A binder for subunit E of the archaeal/vacuolar-type H+-ATPase from Spirochaetia faces a mixed surface, where oily side chains lie among charged ones. The chemical problem is to shield the former from water without stranding the latter.

Target sequence: MAQQIQDLVASIRKDGIEAAQKDAANIIADAKAQADDIIAQARKDAKILVEEAQKEMDVRDQSARASLQQASRDVQLSLKKAILAQLDHLLVGKTEKAFTGKDLVSLIAQVVSATGVENAKSIVQVSEKEFKALAASLQSELSDRIKEGLEIKPVANVQYGFRIADKDGSGFYDFSAEETALLMAPFLSPAISEIVFAQAK

Starting minibinder, 68 residues: SKSNFERMQEAMSELYRLAKERGISPNELIRQAAVEYAKGVMGHPGASPEEKMEKVAEEFEKLVERLR

Modelled complex:
């Protein structure tokens, strides 16, 4: 009788210990699984965050490259425009030098002769400076046309070159150096480029 | 076909080349070009603007031939 009760108590104690050990193992296993899940999710989230940051950096890099390419094109166009503007200014200066002095008198005579200007209806307009400096040459070179009624007058609004105006005020042809250079500039662009850059064709 | 603008550009390029070869100064070339321009514009007073530009191109081409 006493031995049977002791065997039963020992069995109950053994079963209780084994159940507690099994429960503790399950708690530890569940905690480890939860920890592994937390770590796995954190790694997944970190990977997504890095990938999103890399995509954003790639977009920003592509945008920056596009902006630099546009800025480069804009600088090249601005430089080209500035060079062409300086070339046009140089052409005006060259034309001014070509349209002064004794060469101006010859130019006027050639234009009046070549164009068949009606002498009696026309006025050659020059600067006051050139009129004073060239009076004898103008009279000599244009004497026959002056006798036919061609007038030569100084005007304030021509600095270099000349104009041929109608006496009735209906209009004029402008051969001022500035206006002549501006009208001819598009036709002279290749030649101007050669002068400035000294490049062979 | 070539536009009058293209004809003018080609003629001016050739005139510059020929003037360099013959020792014609840039100033004299500009004056000769101004005379040919005046012939085209003023020599045909009834012509349309397009016809005047054609005449100007013709005069420039004639000047090229005179210098060749």
């Amino acid at each position: 009788m006493a031995q049977q009760i002791q065997d039963l108590v020992a069995s109950i104690r053994k079963d209780g210990i084994e159940a507690a050990q099994k429960d503790a193992a399950n708690i530890i296993a569940d905690a480890k699984a939860q920890a592994d899940d937390i770590i796995a999710q954190a790694r997944k989230d970190a990977k997504i965050l890095v990938e999103e940051a890399q995509k954003e950096m790639d977009v920003r890099d592509q945008s920056a490259r596009a902006s630099l390419q546009q800025a480069s094109r804009d600088v090249q166009l601005s430089l080209k425009k500035a060079i062409l503007a300086q070339l046009d200014h140089l052409l005006v200066g060259k034309t001014e030098k070509a349209f002064t002095g004794k060469d101006l008198v010859s130019l006027i005579a050639q234009v009046v002769s070549a164009t068949g200007v009606e002498n009696a209806k026309s006025i050659v307009q020059v600067s006051e400076k050139e009129f004073k400096a060239l009076a004898a040459s103008l009279q000599s070179e244009l004497s026959d046309r002056i006798k036919e009624g061609l007038e030569i007058k100084p005007v304030a609004n021509v600095q270099y070159g000349f104009r041929i105006a109608d006496k009735d005020g209906s209009g004029f042809y402008d051969f001022s150096a500035e206006e002549t250079a501006l009208l001819m500039a598009p036709f002279l662009s290749p030649a101007i480029s050669e002068i400035v850059f000294a490049q062979a064709k | 076909s070539k536009s009058n603008f293209e004809r003018m550009q080609e003629a001016m390029s050739e005139l510059y080349r020929l003037a360099k070869e013959r020792g014609i100064s840039p100033n004299e070339l500009i004056r000769q070009a101004a005379v040919e321009y005046a012939k085209g514009v003023m020599g045909h007073p009834g012509a349309s603007p397009e016809e005047k530009m054609e005449k100007v191109a013709e005069e420039f081409e004639k000047l090229v031939e005179r210098l060749r």

Every structure and verdict here comes from computation, and none from measurement. Each candidate makes swaps in the incumbent, the best binder design so far, and is judged against it.

## Candidate 1: R31E

Q: Binder R31, on helix 2, salt-bridges to target D103, hydrogen-bonds to the A98 backbone and lies against F99 and L107. Is R31E worth making?

A: Probably not; binding is predicted to fall. No reliable bound arrangement emerges. Glutamate cannot donate that hydrogen bond and likely repels D103, so R31 stays.

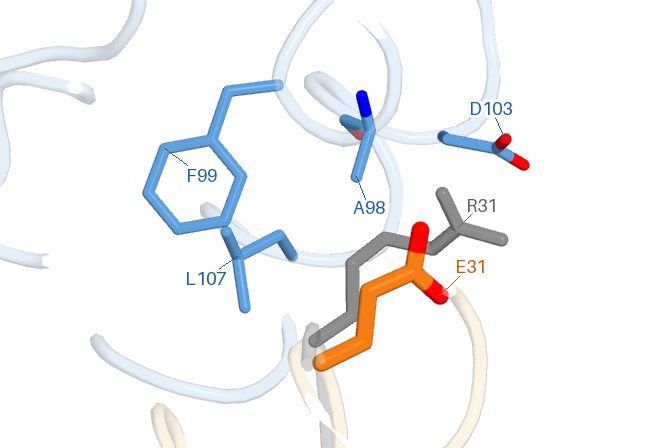
R31E near target A98, F99, D103 and L107, with the old side chain gray, the new one orange and target residues blue. The close-ups each come from a single predicted structure, whose polar contacts are dashed; the discussion ignores those that don't recur across predictions.

## Candidate 2: Q9L

Q: Binder Q9, on helix 1, grazes target F187 and P190. Does Q9L enhance binding?

A: No, predicted binding is diminished, and the binder's placement becomes uncertain. Such light contacts do not explain the loss. Q9 stays.

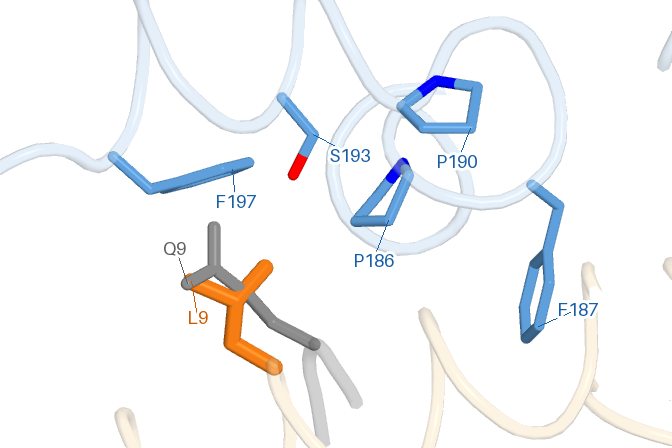
Q9L beside target P186, F187 and P190.

## Candidate 3: N27E

Q: Binder N27, on helix 2, rests on target A98. What is the expected outcome of N27E?

A: Probably much improved binding. E27 keeps that contact, reaches target K97 and salt-bridges to K94, while binder I30 picks up target M184. A negative charge likely suits the two lysines. This candidate becomes the incumbent.

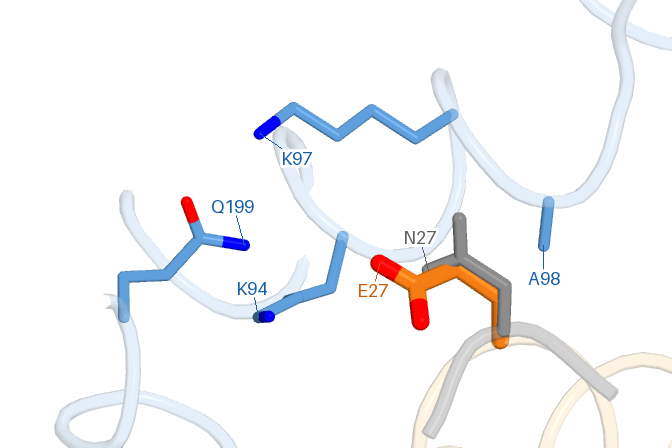
N27E with target K94, K97 and A98.

## Candidate 4: Y37R

Q: Binder Y37, on helix 2, leans on target L183. Claim: Y37R makes a better binder. Agree or disagree?

A: Disagree; the prediction is about equal. R37 retains L183, adds target F175 and hydrogen-bonds to the D174 backbone. These gains may merely offset losing the ring and partly burying a charge. The swap is not adopted.

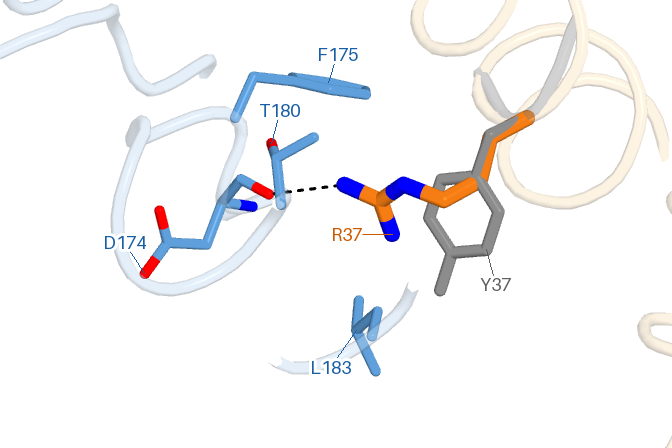
Y37R among target D174, F175, T180 and L183.

## Candidate 5: R31L

Q: Binder R31 holds target D103 and the A98 backbone while touching F99. Does R31L lose affinity?

A: Yes, a large loss is predicted, with no dependable docking. Leucine can form neither polar link, suggesting that oily bulk is not enough here. R31 remains.

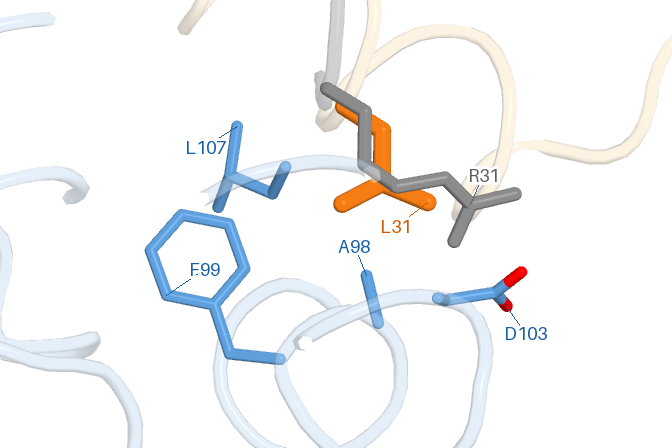
R31L facing target A98, F99 and D103.

## Candidate 6: Y37R and G43L

Q: On binder helix 2, Y37 contacts target L183 and G43 just brushes target T115. Does pairing Y37R with G43L damage binding?

A: It doesn't; modelled binding improves. R37 again meets target F175, L183 and the D174 backbone, and L43 settles against T115. Since Y37R alone is neutral, leucine's added packing probably supplies the gain, though it may need R37 alongside. Both swaps carry forward.

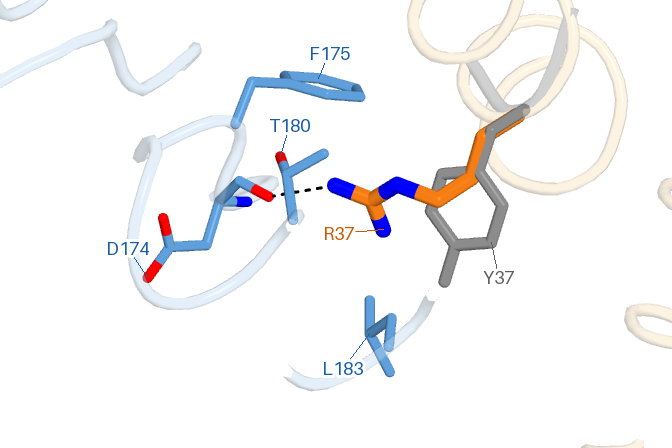
Y37R, one of the paired swaps, with target D174, F175 and L183.

## Candidate 7: A34K

Q: Binder A34, midway along helix 2, sits against target F99. Is A34K worthwhile?

A: Probably not; binding is predicted to drop sharply, and no convincing complex forms. A long, charged lysine likely cannot fit where a methyl group meets an aromatic ring. A34 stays.

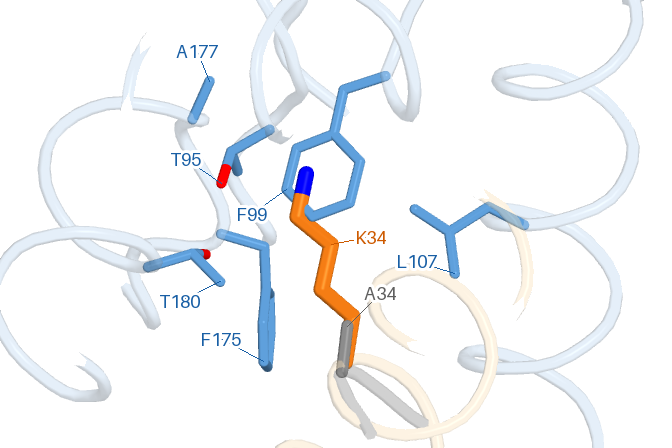
A34K laid onto the incumbent's pose, near target F99, L107 and F175.

## Candidate 8: Y16I

Q: Binder Y16, on helix 1, has no consistent target contact. Is binding enhanced by Y16I?

A: Yes, predicted binding is enhanced. I16 only skims target L188, too little to explain the gain by itself, though a compact nonpolar residue may suit this edge. The swap joins the incumbent.

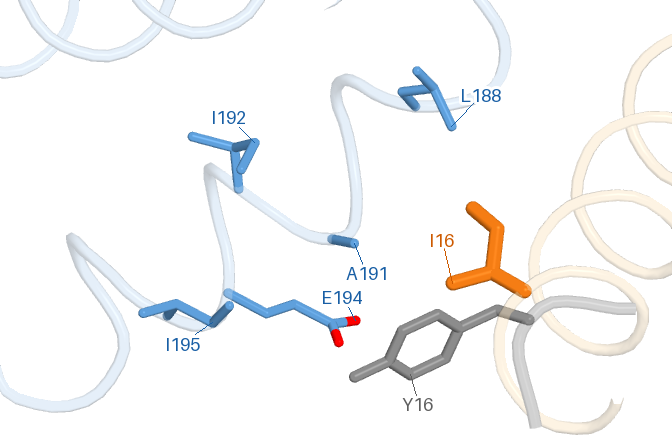
Y16I near target L188, A191 and I192.

## Candidate 9: E27Y

Q: Binder E27 pairs with target K94 and touches K97 and A98. What should be expected of E27Y?

A: Probably greatly diminished binding. The candidate cannot be placed with confidence. Tyrosine removes the charge and adds a bulky ring, and either could hurt. E27 is kept.

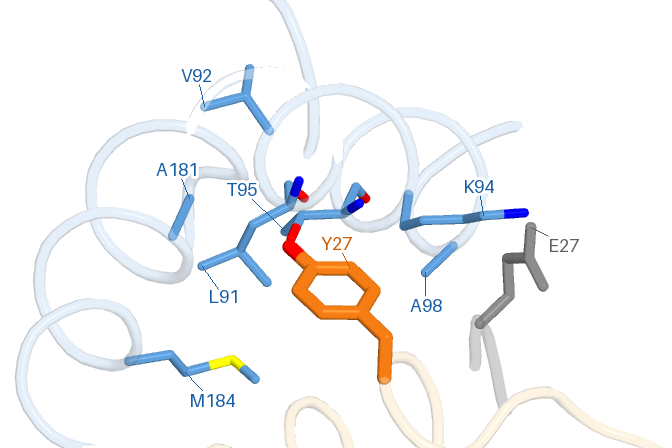
E27Y overlaid on the incumbent's pose, beside target K94, T95 and A98.

## Candidate 10: V41M

Q: Binder V41, on helix 2, presses on target Y173. Claim: V41M beats the incumbent. Agree or disagree?

A: Disagree; it is predicted to bind worse. M41 scarcely reaches Y173, and binder R37, L43 and M53 lose target F175, T115 and F187, respectively. The longer side chain may unsettle packing across the interface. V41 remains.

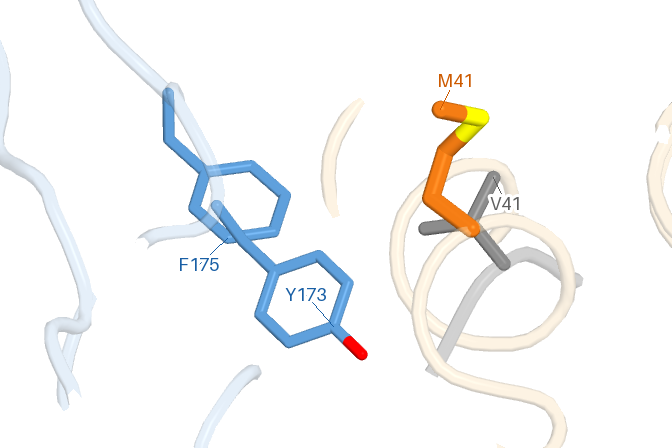
V41M with target Y173 and F175.

## Candidate 11: E27D

Q: Binder E27 lies along target K97 and A98 and salt-bridges to K94. Does E27D lose affinity?

A: No, computed affinity is roughly preserved. D27 keeps only the A98 contact, so negative charge near the lysines may matter more than a particular salt bridge. Without a gain, the incumbent retains E27.

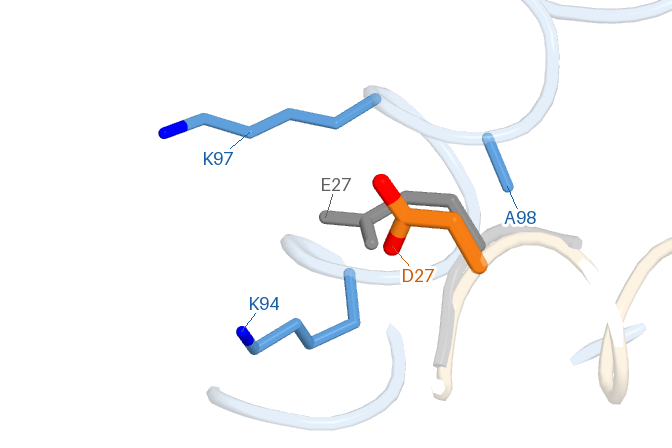
E27D near target K94, K97 and A98.

## Candidate 12: Q9N and R37V

Q: Binder Q9 now rests on target F187 and P190, while binder R37 engages target F175, L183 and the D174 backbone. Do Q9N and R37V together damage binding?

A: They do; predicted binding suffers badly. N9 only grazes target P186 and F187, and V37 trades arginine's partners for target M184. Binder I30 loses target F99 and M184, and binder L43 loses target T115. Shorter reach is a plausible cause, but neither swap can be singled out. Both are discarded.

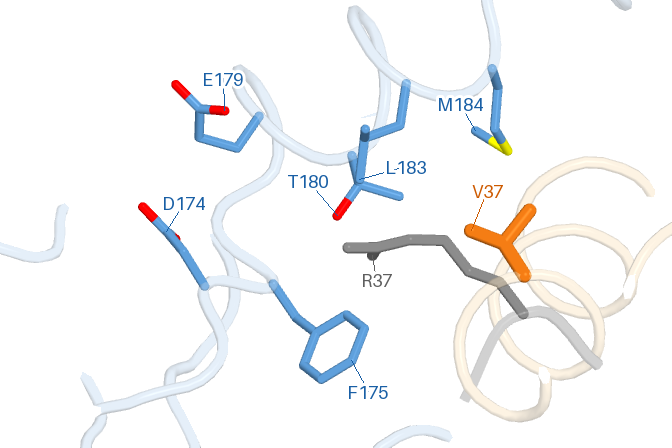
R37V, one of the paired swaps, among target D174, F175, L183 and M184.

## Candidate 13: E27W

Q: Binder E27 has target K94, K97 and A98 as partners. Is E27W worth it?

A: Probably not; a steep fall in binding is predicted, with no trustworthy placement. Like tyrosine, tryptophan is large and uncharged, apparently a poor match for these lysines. E27 stays.

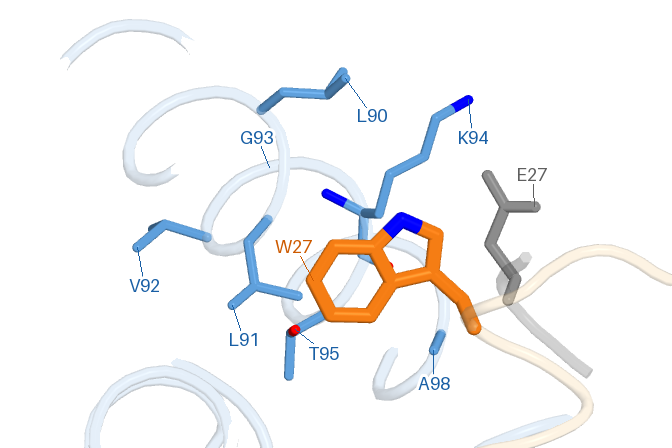
E27W superimposed on the incumbent's pose, near target L91, K94 and A98.

## Candidate 14: F5I and R37S

Q: Binder F5, on helix 1, covers target P186 and F187, and binder R37 contacts target D174, F175 and L183. Does combining F5I with R37S enhance binding?

A: No, modelled binding is much diminished. I5 makes only glancing contact with F187, and S37 finds no lasting partner. Both smaller residues probably leave surface uncovered, though their shares of the loss are unknown. Neither is kept.

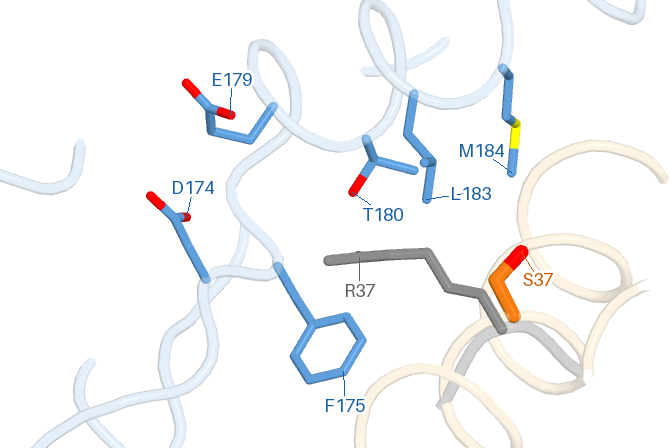
R37S, one of the paired swaps, with target D174, F175 and L183.

## Candidate 15: M42Q

Q: Binder M42, on helix 2, nestles among target T115, V117, I164, Y173 and F175. What outcome is expected for M42Q?

A: Probably far weaker binding. Q42 keeps only T115, and the binder shifts. Its F5 leaves target P186 and F187, its M8 moves from F187 to target L87 and L90, and its R7 meets target I195. A polar amide likely fares poorly in this mostly hydrophobic pocket. M42 stays.

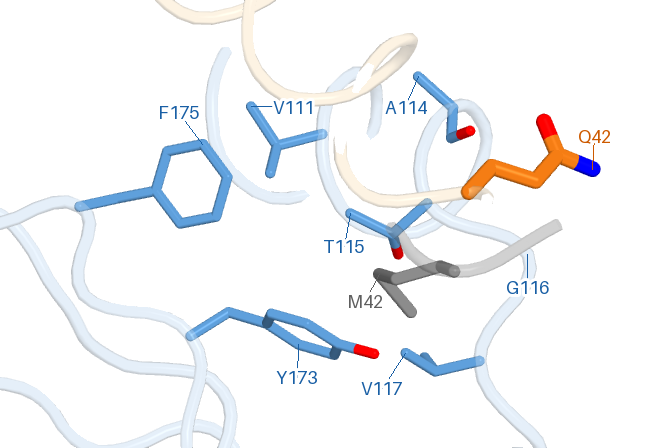
M42Q among target T115, V117, Y173 and F175.

## What this target wants

The best design overall is candidate 8, carrying Y16I, N27E, Y37R and G43L. Its interface is confidently modelled, and it is predicted to bind far better than the start.

Final sequence: SKSNFERMQEAMSELIRLAKERGISPEELIRQAAVERAKGVMLHPGASPEEKMEKVAEEFEKLVERLR

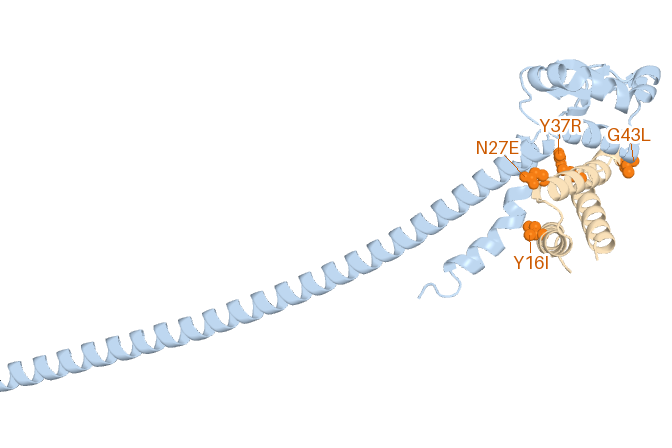
The final complex, with the target pale blue, the binder pale orange and side chains that differ from the start as orange spheres.

The predictions favor matched charges early in binder helix 2: glutamate or aspartate at 27, near target K94 and K97, and arginine at 31, facing target D103 and the A98 backbone. Farther along, they favor a small alanine at 34 against target F99, valine at 41 against target Y173, methionine at 42 in the hydrophobic pocket, and leucine at 43 against target T115. Binder position 37 accepts tyrosine or arginine, though L43 is tested only with arginine.

Binder F5, M8, Q9 and M12 on helix 1, with M53 on helix 3, cover the patch around target F187. Glutamine is preferred to leucine at binder position 9, and isoleucine to tyrosine at 16.

The predictions disfavor aromatic rings at binder position 27, glutamate or leucine at 31, lysine at 34, methionine at 41 and a polar amide at 42. Shrinking 37 together with 5 or 9 is also expected to be costly.